Mutating a minibinder against Pythium thioredoxin

The target was thioredoxin from Pythium.

Target sequence: MIHVTSDEQFKSAIAAADKFTIASFSAPWCGSCKMIKSKVEKLGEELADKSSLLKLDAEELEELFEELEVESFPHFRVYKNGELLGEYTGANFPHFRVYKNGELLGEYTGAKFEKVEEFIRGIVA

Starting binder sequence: NEERRRYLKEFFGSPENIEIAKDLGYTLEALKRQRKWYARQGNRFMTQLLSDAIRFYEEYERRKAQ

Predicted structure:
């Protein structure tokens, strides 16, 4: 896993021809990002022969996030040869419940790791 | 979006839901940082939504401290 600290580092990494680049976009205030963090890191390790996992922080890289138009987290992109192959955004909100007349009607989960995994493996396979 | 706004106001207006949110990492500080982010992006809908959520959260914390 690579922590990206500059625009130049990011742009160099996505240009790689011999491996996929998985970019994980997050923010320190993103609870959904925290809930899936360890699983995303483990997936990156499992795919390390085919890919590099980049971690980008919105509070460190504000201008880059604005340039890429990434506002919502967690967000993932997969690149190769400087080409964006796909992107996926999880839910923006915390795990929360819907009530009516005091009864729980349903639940929404923020980011579901299974959907993130499906997205990444579908491209990197 | 209007249903989503209404839901979030109801969510953060409930003491039980605030405690759940804290356990999941959505602390008052995290909500304030998130609001700052959306304000910088010019997203007035999310900025206002988070302002409402923060107000309910602060009221809860104030009552609990009594």
């Amino acid at each position: 896993m690579i922590h990206v600290t500059s625009d130049e580092q990011f742009k160099s990494a996505i240009a790689a021809a011999d491996k996929f680049t998985i970019a994980s976009f997050s923010a320190p205030w993103c609870g959904s990002c925290k809930m899936i963090k360890s699983k995303v890191e483990k997936l990156g390790e499992e795919l390390a022969d085919k890919s590099s996992l980049l971690k980008l922080d919105a509070e460190e890289l504000e201008e880059l996030f604005e340039e890429l138009e990434v506002e919502s987290f967690p967000h993932f992109r997969v690149y190769k040869n400087g080409e964006l192959l796909g992107e996926y955004t999880g839910a923006n909100f915390p795990h929360f419940r819907v009530y009516k007349n005091g009864e729980l009607l349903g639940e929404y989960t923020g980011a579901k790791f299974e959907k993130v995994e499906e997205f990444i493996r579908g491209i990197v396979a | 979006n209007e249903e989503r706004r209404r839901y979030l106001k109801e969510f953060f207006g409930s003491p039980e839901n605030i405690e759940i949110a804290k356990d999941l990492g959505y602390t008052l500080e995290a909500l304030k940082r998130q609001r700052k982010w959306y304000a910088r992006q010019g997203n007035r809908f999310m900025t206002q939504l988070l302002s409402d959520a923060i107000r309910f959260y602060e009221e809860y914390e104030r009552r609990k401290a009594q």

All structures and outcomes here were computed rather than measured, with each effect inferred by comparing predicted interfaces.

The first mutant carried the binder mutations L8A and Q41K, in helices 1 and 3. Neither original residue had known partners, because the starting design, then the current lead, had no reliable placement on the target. The pair seemed inconsequential for predicted binding and was not kept. Lys41 formed a salt bridge with target Glu66 and lay against Glu71, while Ala8 made no steady contact. Pairing opposite charges was apparently not enough.

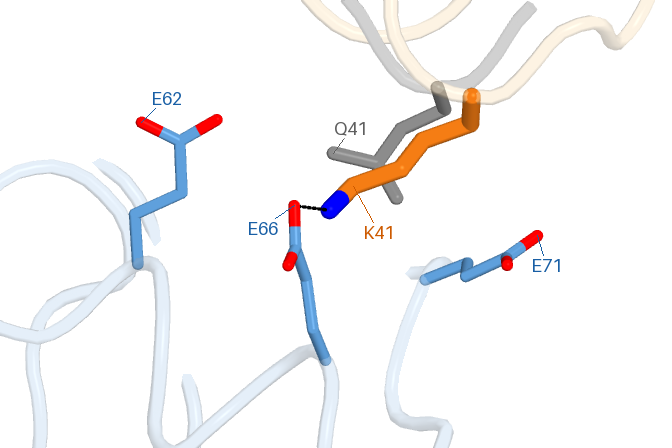
Q41K near target Glu62, Glu66 and Glu71, with the old side chain gray, the new one orange and target residues blue. Only one of the repeated predictions is pictured each time, with dashes for its possible hydrogen bonds; only those that persist from model to model count as bonds in the text.

R4H replaced an arginine in helix 1, again with no established contacts. This variant was predicted to bind about as well as the current lead and was set aside. The smaller, mostly neutral histidine left the binder's position uncertain.

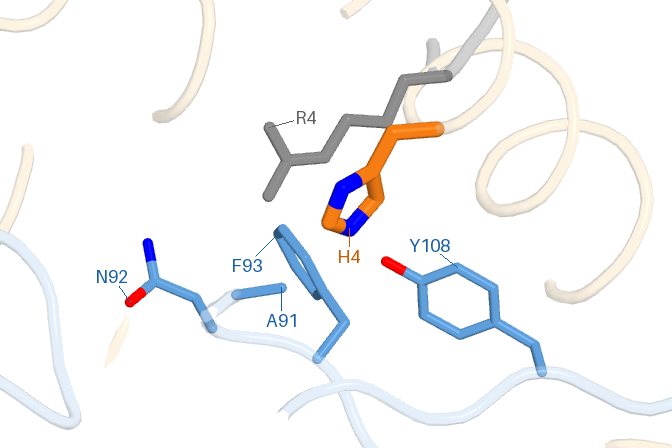
R4H near target Asn92, Phe93 and Tyr108, with the old binder laid onto the new pose.

R33E and Q34H changed neighbors in helix 3 whose partners were unknown. With both in place, the modelled binder appeared to match the current lead, and neither was retained. Even with a charge reversed, it found no definite position.

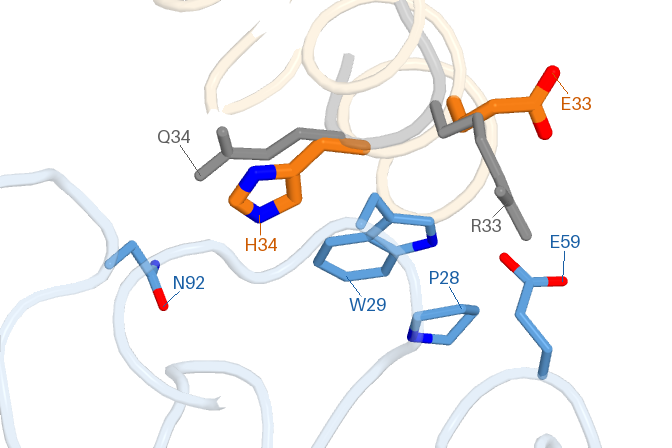
R33E and Q34H near target Pro28, Trp29, Glu59 and Asn92.

M46F put a rigid ring in place of a flexible methionine in helix 4, which also had no assignable contacts. It basically left predicted binding as it was, and was dropped. The docking remained too uncertain to interpret.

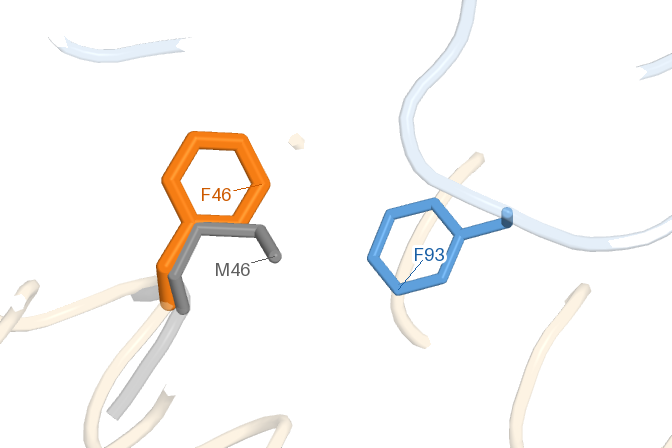
M46F near target Phe93.

L8V and E10D shortened helix 1 side chains, while Y26L removed a ring from the loop after helix 2. None of the original residues had defined partners. The set was predicted to preserve the affinity of the current lead and was not adopted. The binder still did not settle, so the tie said little about these positions.

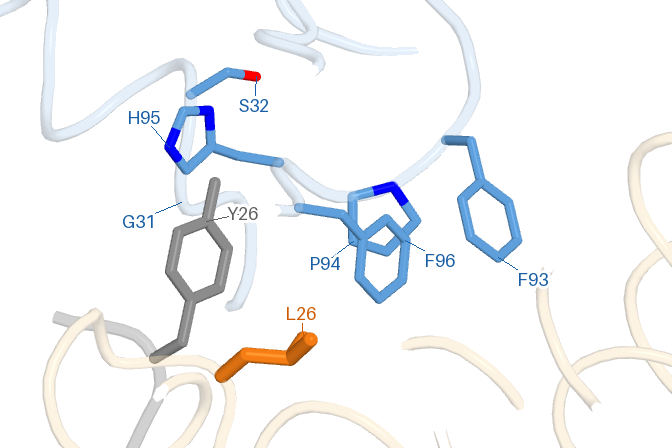
Y26L near target Gly31, Ser32, Phe93 and Pro94.

L24H and Q41Y introduced polar rings in helices 2 and 3, again at sites without known contacts. Taking them on brought essentially no change in expected binding, and no dependable pose emerged. The starting design remained the current lead.

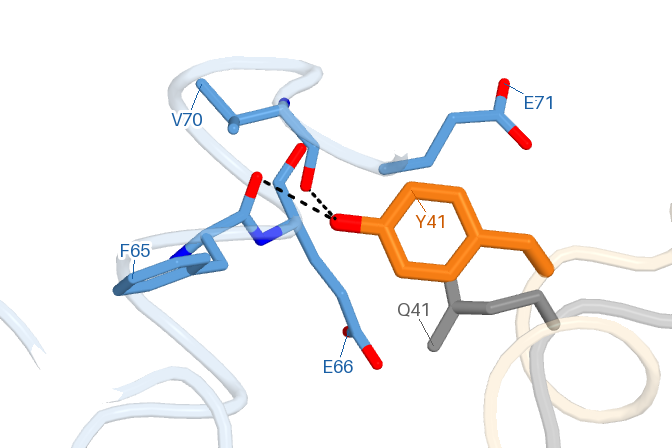
Q41Y near target Phe65, Glu66, Val70 and Glu71.

R33Q returned to the unplaced Arg33 in helix 3, this time alone. It seemed favorable to predicted binding, and the mutant became the current lead. The binder now had a defined pose, with Gln33 resting on target Trp29. A neutral amide may have suited this spot better than either charge, although the earlier glutamate had been tested only alongside Q34H.

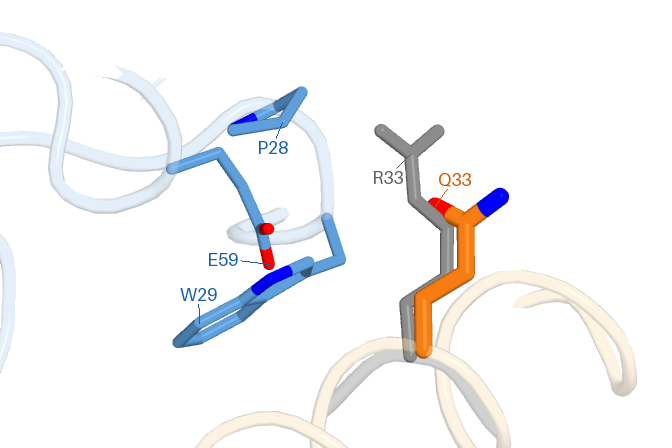
R33Q near target Pro28, Trp29 and Glu59.

L8Y and Q34A altered binder Leu8, which lay against target Phe93, and Gln34, which touched target Trp29. This variant was a stronger predicted binder than the current lead, and both mutations were carried forward. Tyr8 made no steady contact, but Ala34 still touched Trp29, and binder Tyr38 now reached it too. The small, helix-favoring alanine may have let helix 3 fit more closely around that ring, though its effect could not be separated from that of L8Y.

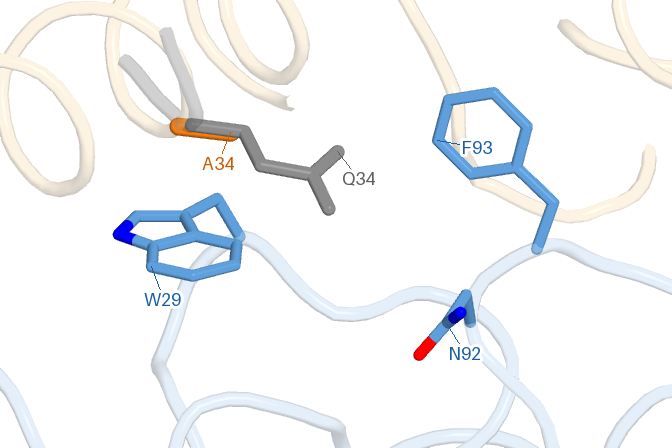
Q34A near target Trp29, Asn92 and Phe93.

The next mutant combined L24E, A39E and Q41R. Binder Leu24 had leaned on target Met35 and Pro94, Ala39 had no steady partner, and Gln41 had only grazed Glu62 and Glu66. With these in place, the binder was predicted to outbind the current lead, and it took over that role. Glu24 lay against target Pro94 and His95 and hydrogen-bonded to the His95 backbone. Arg41 lay along Glu66 and formed a salt bridge with Glu71, while Glu39 made no steady contact. Either new polar interaction could have helped, but neither was isolated.

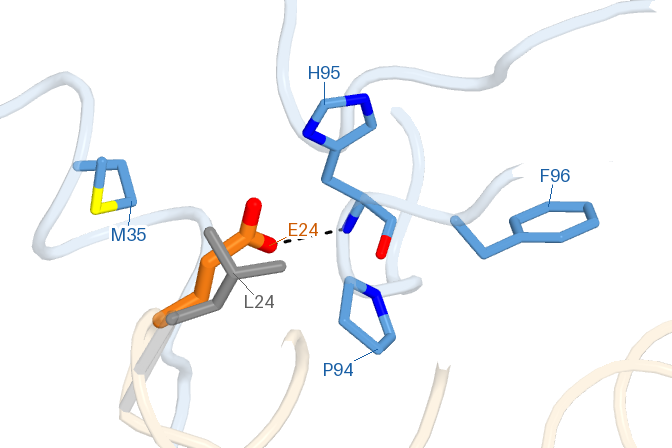
L24E near target Met35, Pro94, His95 and Phe96.

A21Y enlarged a helix 2 residue that just brushed target Pro94. It came with W37L, which replaced a helix 3 tryptophan nestled among target Trp29, Ala58, Phe65, Glu71 and Phe73 and hydrogen-bonded to the Ala58 backbone. Together they sharply reduced predicted binding and were discarded. The binder lost its defined pose. Leucine has neither the broad ring nor the hydrogen-bond donor of tryptophan, and Tyr21 may also have crowded Pro94.

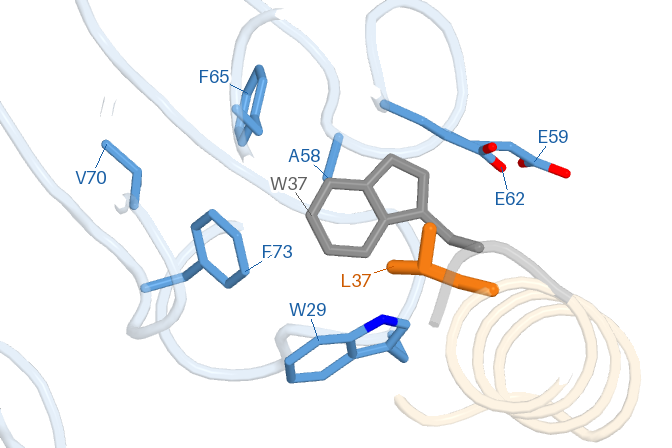
W37L near target Trp29, Ala58, Phe65 and Phe73.

I20L, W37Y and Y38I then changed that tryptophan along with binder Ile20, which skimmed target His95 and Arg97, and binder Tyr38, which touched Trp29 and Glu71 and hydrogen-bonded to the Glu71 backbone. Compared with the current lead, the set was predicted to reduce affinity greatly, and it was rejected. Tyr37 still met target Trp29, Ala58 and Phe73, but lost Phe65, Glu71 and the hydrogen bond. Ile38 scarcely reached Glu71, and Leu20 stayed peripheral. A new hydrogen bond from Arg41 to the target's Val70 backbone apparently could not offset the poorer fit of helix 3.

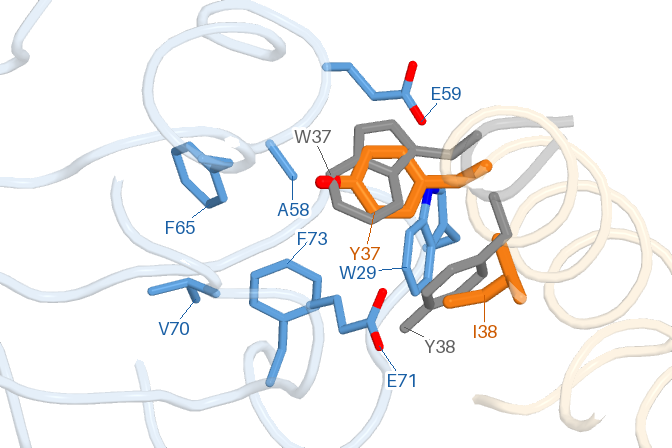
W37Y and Y38I near target Trp29, Ala58, Phe65, Glu71 and Phe73.

E24Q and R41Y removed the charges from binder Glu24, at target Pro94 and His95, and Arg41, at Glu66 and Glu71. Adopting them would have meant a large predicted loss of binding, so the current lead stood. Gln24 kept the backbone hydrogen bond and added contact with Met35, whereas Tyr41 touched only Glu66. Besides the Glu71 salt bridge, the binder lost Arg40's bridge to Glu59, Trp37's hydrogen bond and Tyr38's contact with Trp29. Although Tyr8 and Tyr26 gained hydrogen bonds, the losses along helix 3 made R41Y the likelier, though unproven, cause.

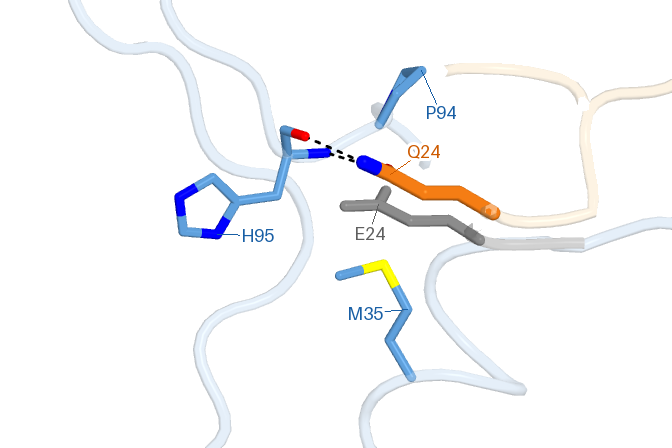
E24Q near target Met35, Pro94 and His95.

N17E changed a helix 2 residue at the fringe of target Phe96 and Arg97. Its companion, Y26S, replaced a loop tyrosine that fitted against target Gly31, Ser32, Phe93 and Pro94 and hydrogen-bonded to Ser32. The pair seemed unfavorable to predicted binding and was not kept. Glu17 touched His95 and formed a salt bridge with Arg97, but Ser26 hardly reached Gly31. The binder shifted, and helix 1 lost contacts with target Phe93, Pro94 and Phe96. The tyrosine had probably helped hold this side of the interface in register.

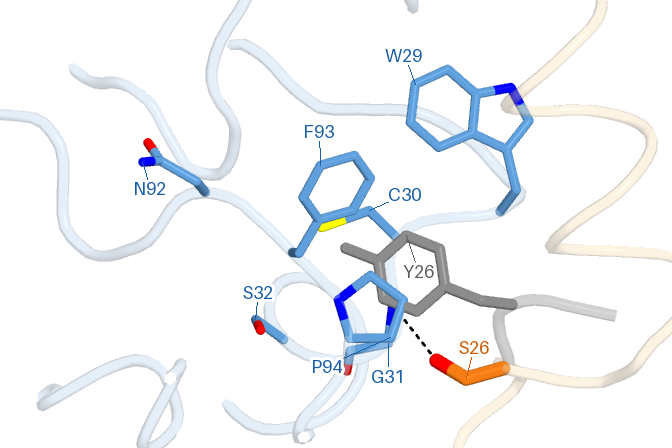
Y26S near target Gly31, Ser32, Phe93 and Pro94.

R4E, Y26M and R40Q altered the same tyrosine, plus binder Arg4, which lay on target Phe93, and Arg40, which formed salt bridges with Glu59 and Glu62. This variant was a far weaker predicted binder than the current lead and was dropped. Glu4 still touched Phe93, but Met26 retained only Pro94, and Gln40 merely grazed Glu62. Methionine offers no hydroxyl and glutamine no charge, so either or both could have been responsible.

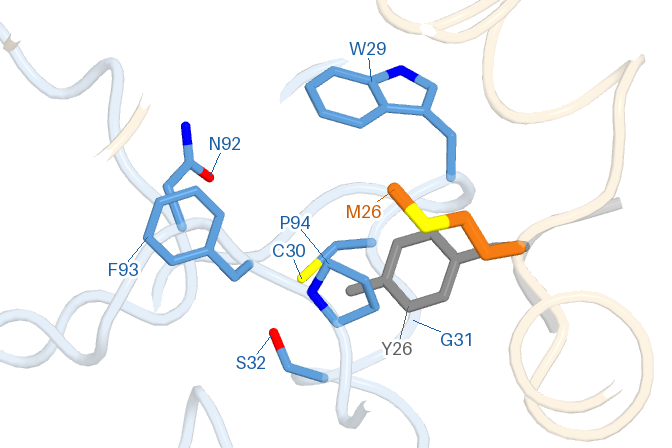
Y26M near target Gly31, Ser32, Phe93 and Pro94.

F11Y, E24A and W37F changed binder Phe11, which sat on target Pro94 and Phe96, along with Glu24 and Trp37, which hydrogen-bonded to the His95 and Ala58 backbones. With them in place, the modelled binder underperformed the current lead, and none was retained. Tyr11 kept only Phe96 and Ala24 only Pro94. Phe37 preserved much of the tryptophan's packing but lost Phe65. Neither Ala24 nor Phe37 could supply the side-chain hydrogen bond, which plausibly contributed.

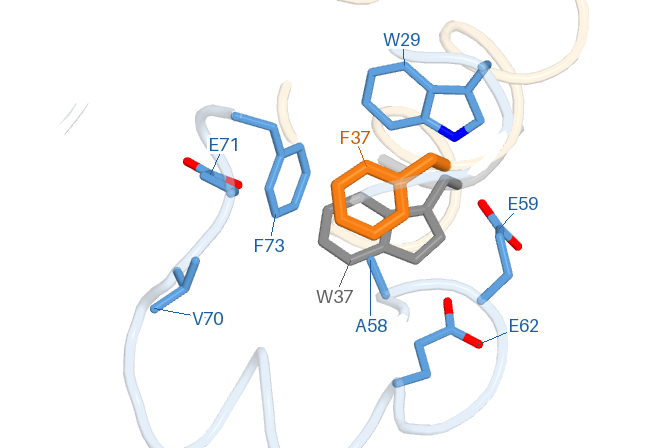
W37F near target Trp29, Ala58, Glu71 and Phe73.

Y26N and R40V revisited the binder's tyrosine beside target Ser32 and its arginine beside Glu59 and Glu62. They cut predicted binding severely and were discarded. No reliable pose remained. Asparagine is polar but lacks tyrosine's reach and ring, and valine cannot form salt bridges, so the binder probably lost its hold at both sites.

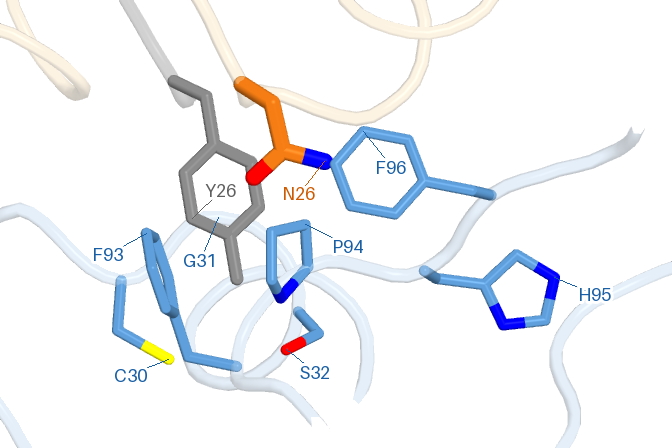
Y26N near target Gly31, Ser32, Phe93 and Pro94.

F11I replaced the binder's ring on target Pro94 and Phe96, while P15G replaced a helix 2 proline with no steady partner. The pair was predicted to enhance affinity, and this mutant became the current lead. Ile11 touched Phe93 as well as Pro94 and Phe96, while Gly15 made no steady contact. Binder Glu10 gained target Phe96 and Val98, and Glu16 formed a salt bridge with Arg97, although Tyr7 left Tyr108 and Tyr8 left Phe93. A more compact hydrophobic side chain, a more flexible backbone, or both may have let these helices settle better.

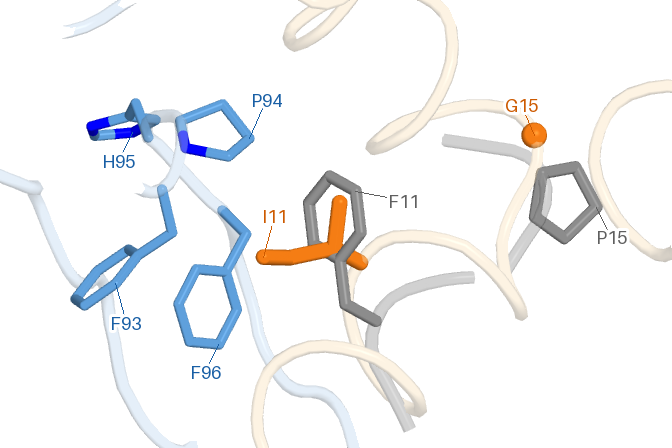
F11I and P15G near target Phe93, Pro94, His95 and Phe96.

Y7F removed the hydroxyl from binder Tyr7, which lay on target Phe93 and Phe96, and Y57Q replaced a helix 4 residue with no steady contact. Taking on both led to a large loss of expected binding, so neither was kept. The pose shifted, and neither new residue touched the target consistently. Binder Glu10 lost Phe96 and Val98, and Ile11 lost Phe93, suggesting that helix 1 had been displaced.

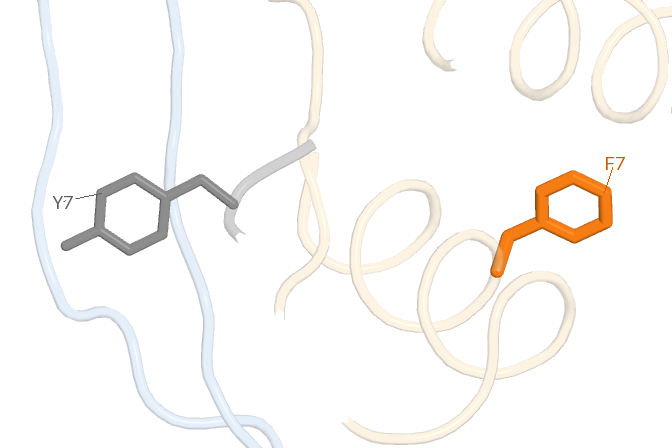
Y7F with the old binder laid onto the new pose and no target residue close enough to be drawn.

Y7F was then tested alone, changing only that ring on target Phe93 and Phe96. It seemed strongly unfavorable to predicted binding and was rejected, showing that Y57Q was not needed for a large drop. Phe7 actually reached further target residues, Pro94 and Tyr108, and Glu10 gained a hydrogen bond to Tyr108. Yet Glu10 and Ile11 lost the same contacts as before. Tyr7 had shown no hydrogen bond to the target, so the contacts did not fully explain why its hydroxyl mattered.

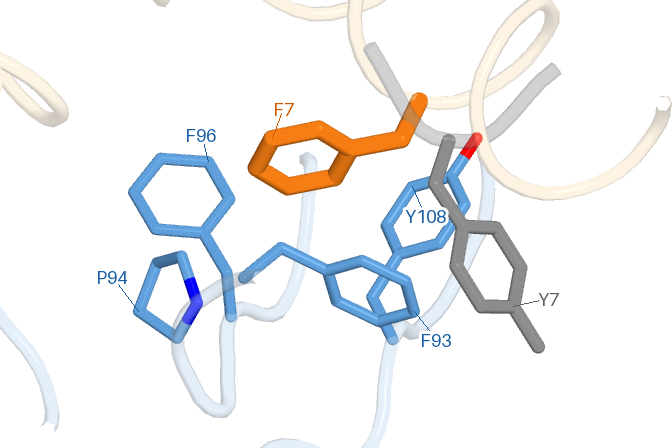
Y7F near target Phe93, Pro94, Phe96 and Tyr108.

The best design was the lead established by F11I and P15G, which also carried R33Q, L8Y, Q34A, L24E, A39E and Q41R. It had a confidently modelled interface and was predicted to bind far better than the starting design.

Final binder sequence: NEERRRYYKEIFGSGENIEIAKDEGYTLEALKQARKWYERRGNRFMTQLLSDAIRFYEEYERRKAQ

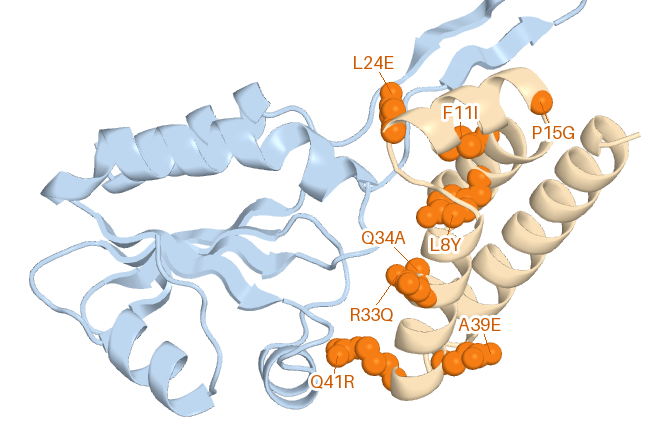
The final complex, with the target pale blue, the binder pale orange and side chains that differ from the start shown as orange spheres.

Around target Trp29, the predictions favored a neutral glutamine at binder position 33, a small residue at 34, and the hydrogen-bonding aromatics Trp37 and Tyr38, with Trp37 reaching Phe65 and Phe73. Beside them, Arg40 and Arg41 complemented the target's acidic patch of Glu59, Glu62, Glu66 and Glu71.

Along the target stretch from Phe93 to Arg97, the predictions favored binder Tyr7 and a compact hydrophobic Ile11 for packing, Glu16 opposite Arg97, and a polar side chain at 24 able to bond to the His95 backbone. Binder Tyr26 linked this stretch to target Ser32 through both its ring and its hydrogen bonds.

The predictions disfavored removing Tyr7's hydroxyl, shrinking Tyr26, Trp37 or Tyr38, and neutralizing Arg40 or Arg41. Only R33Q and Y7F were isolated among the mutations that changed the outcome, so the other preferences remained inferences from combined changes.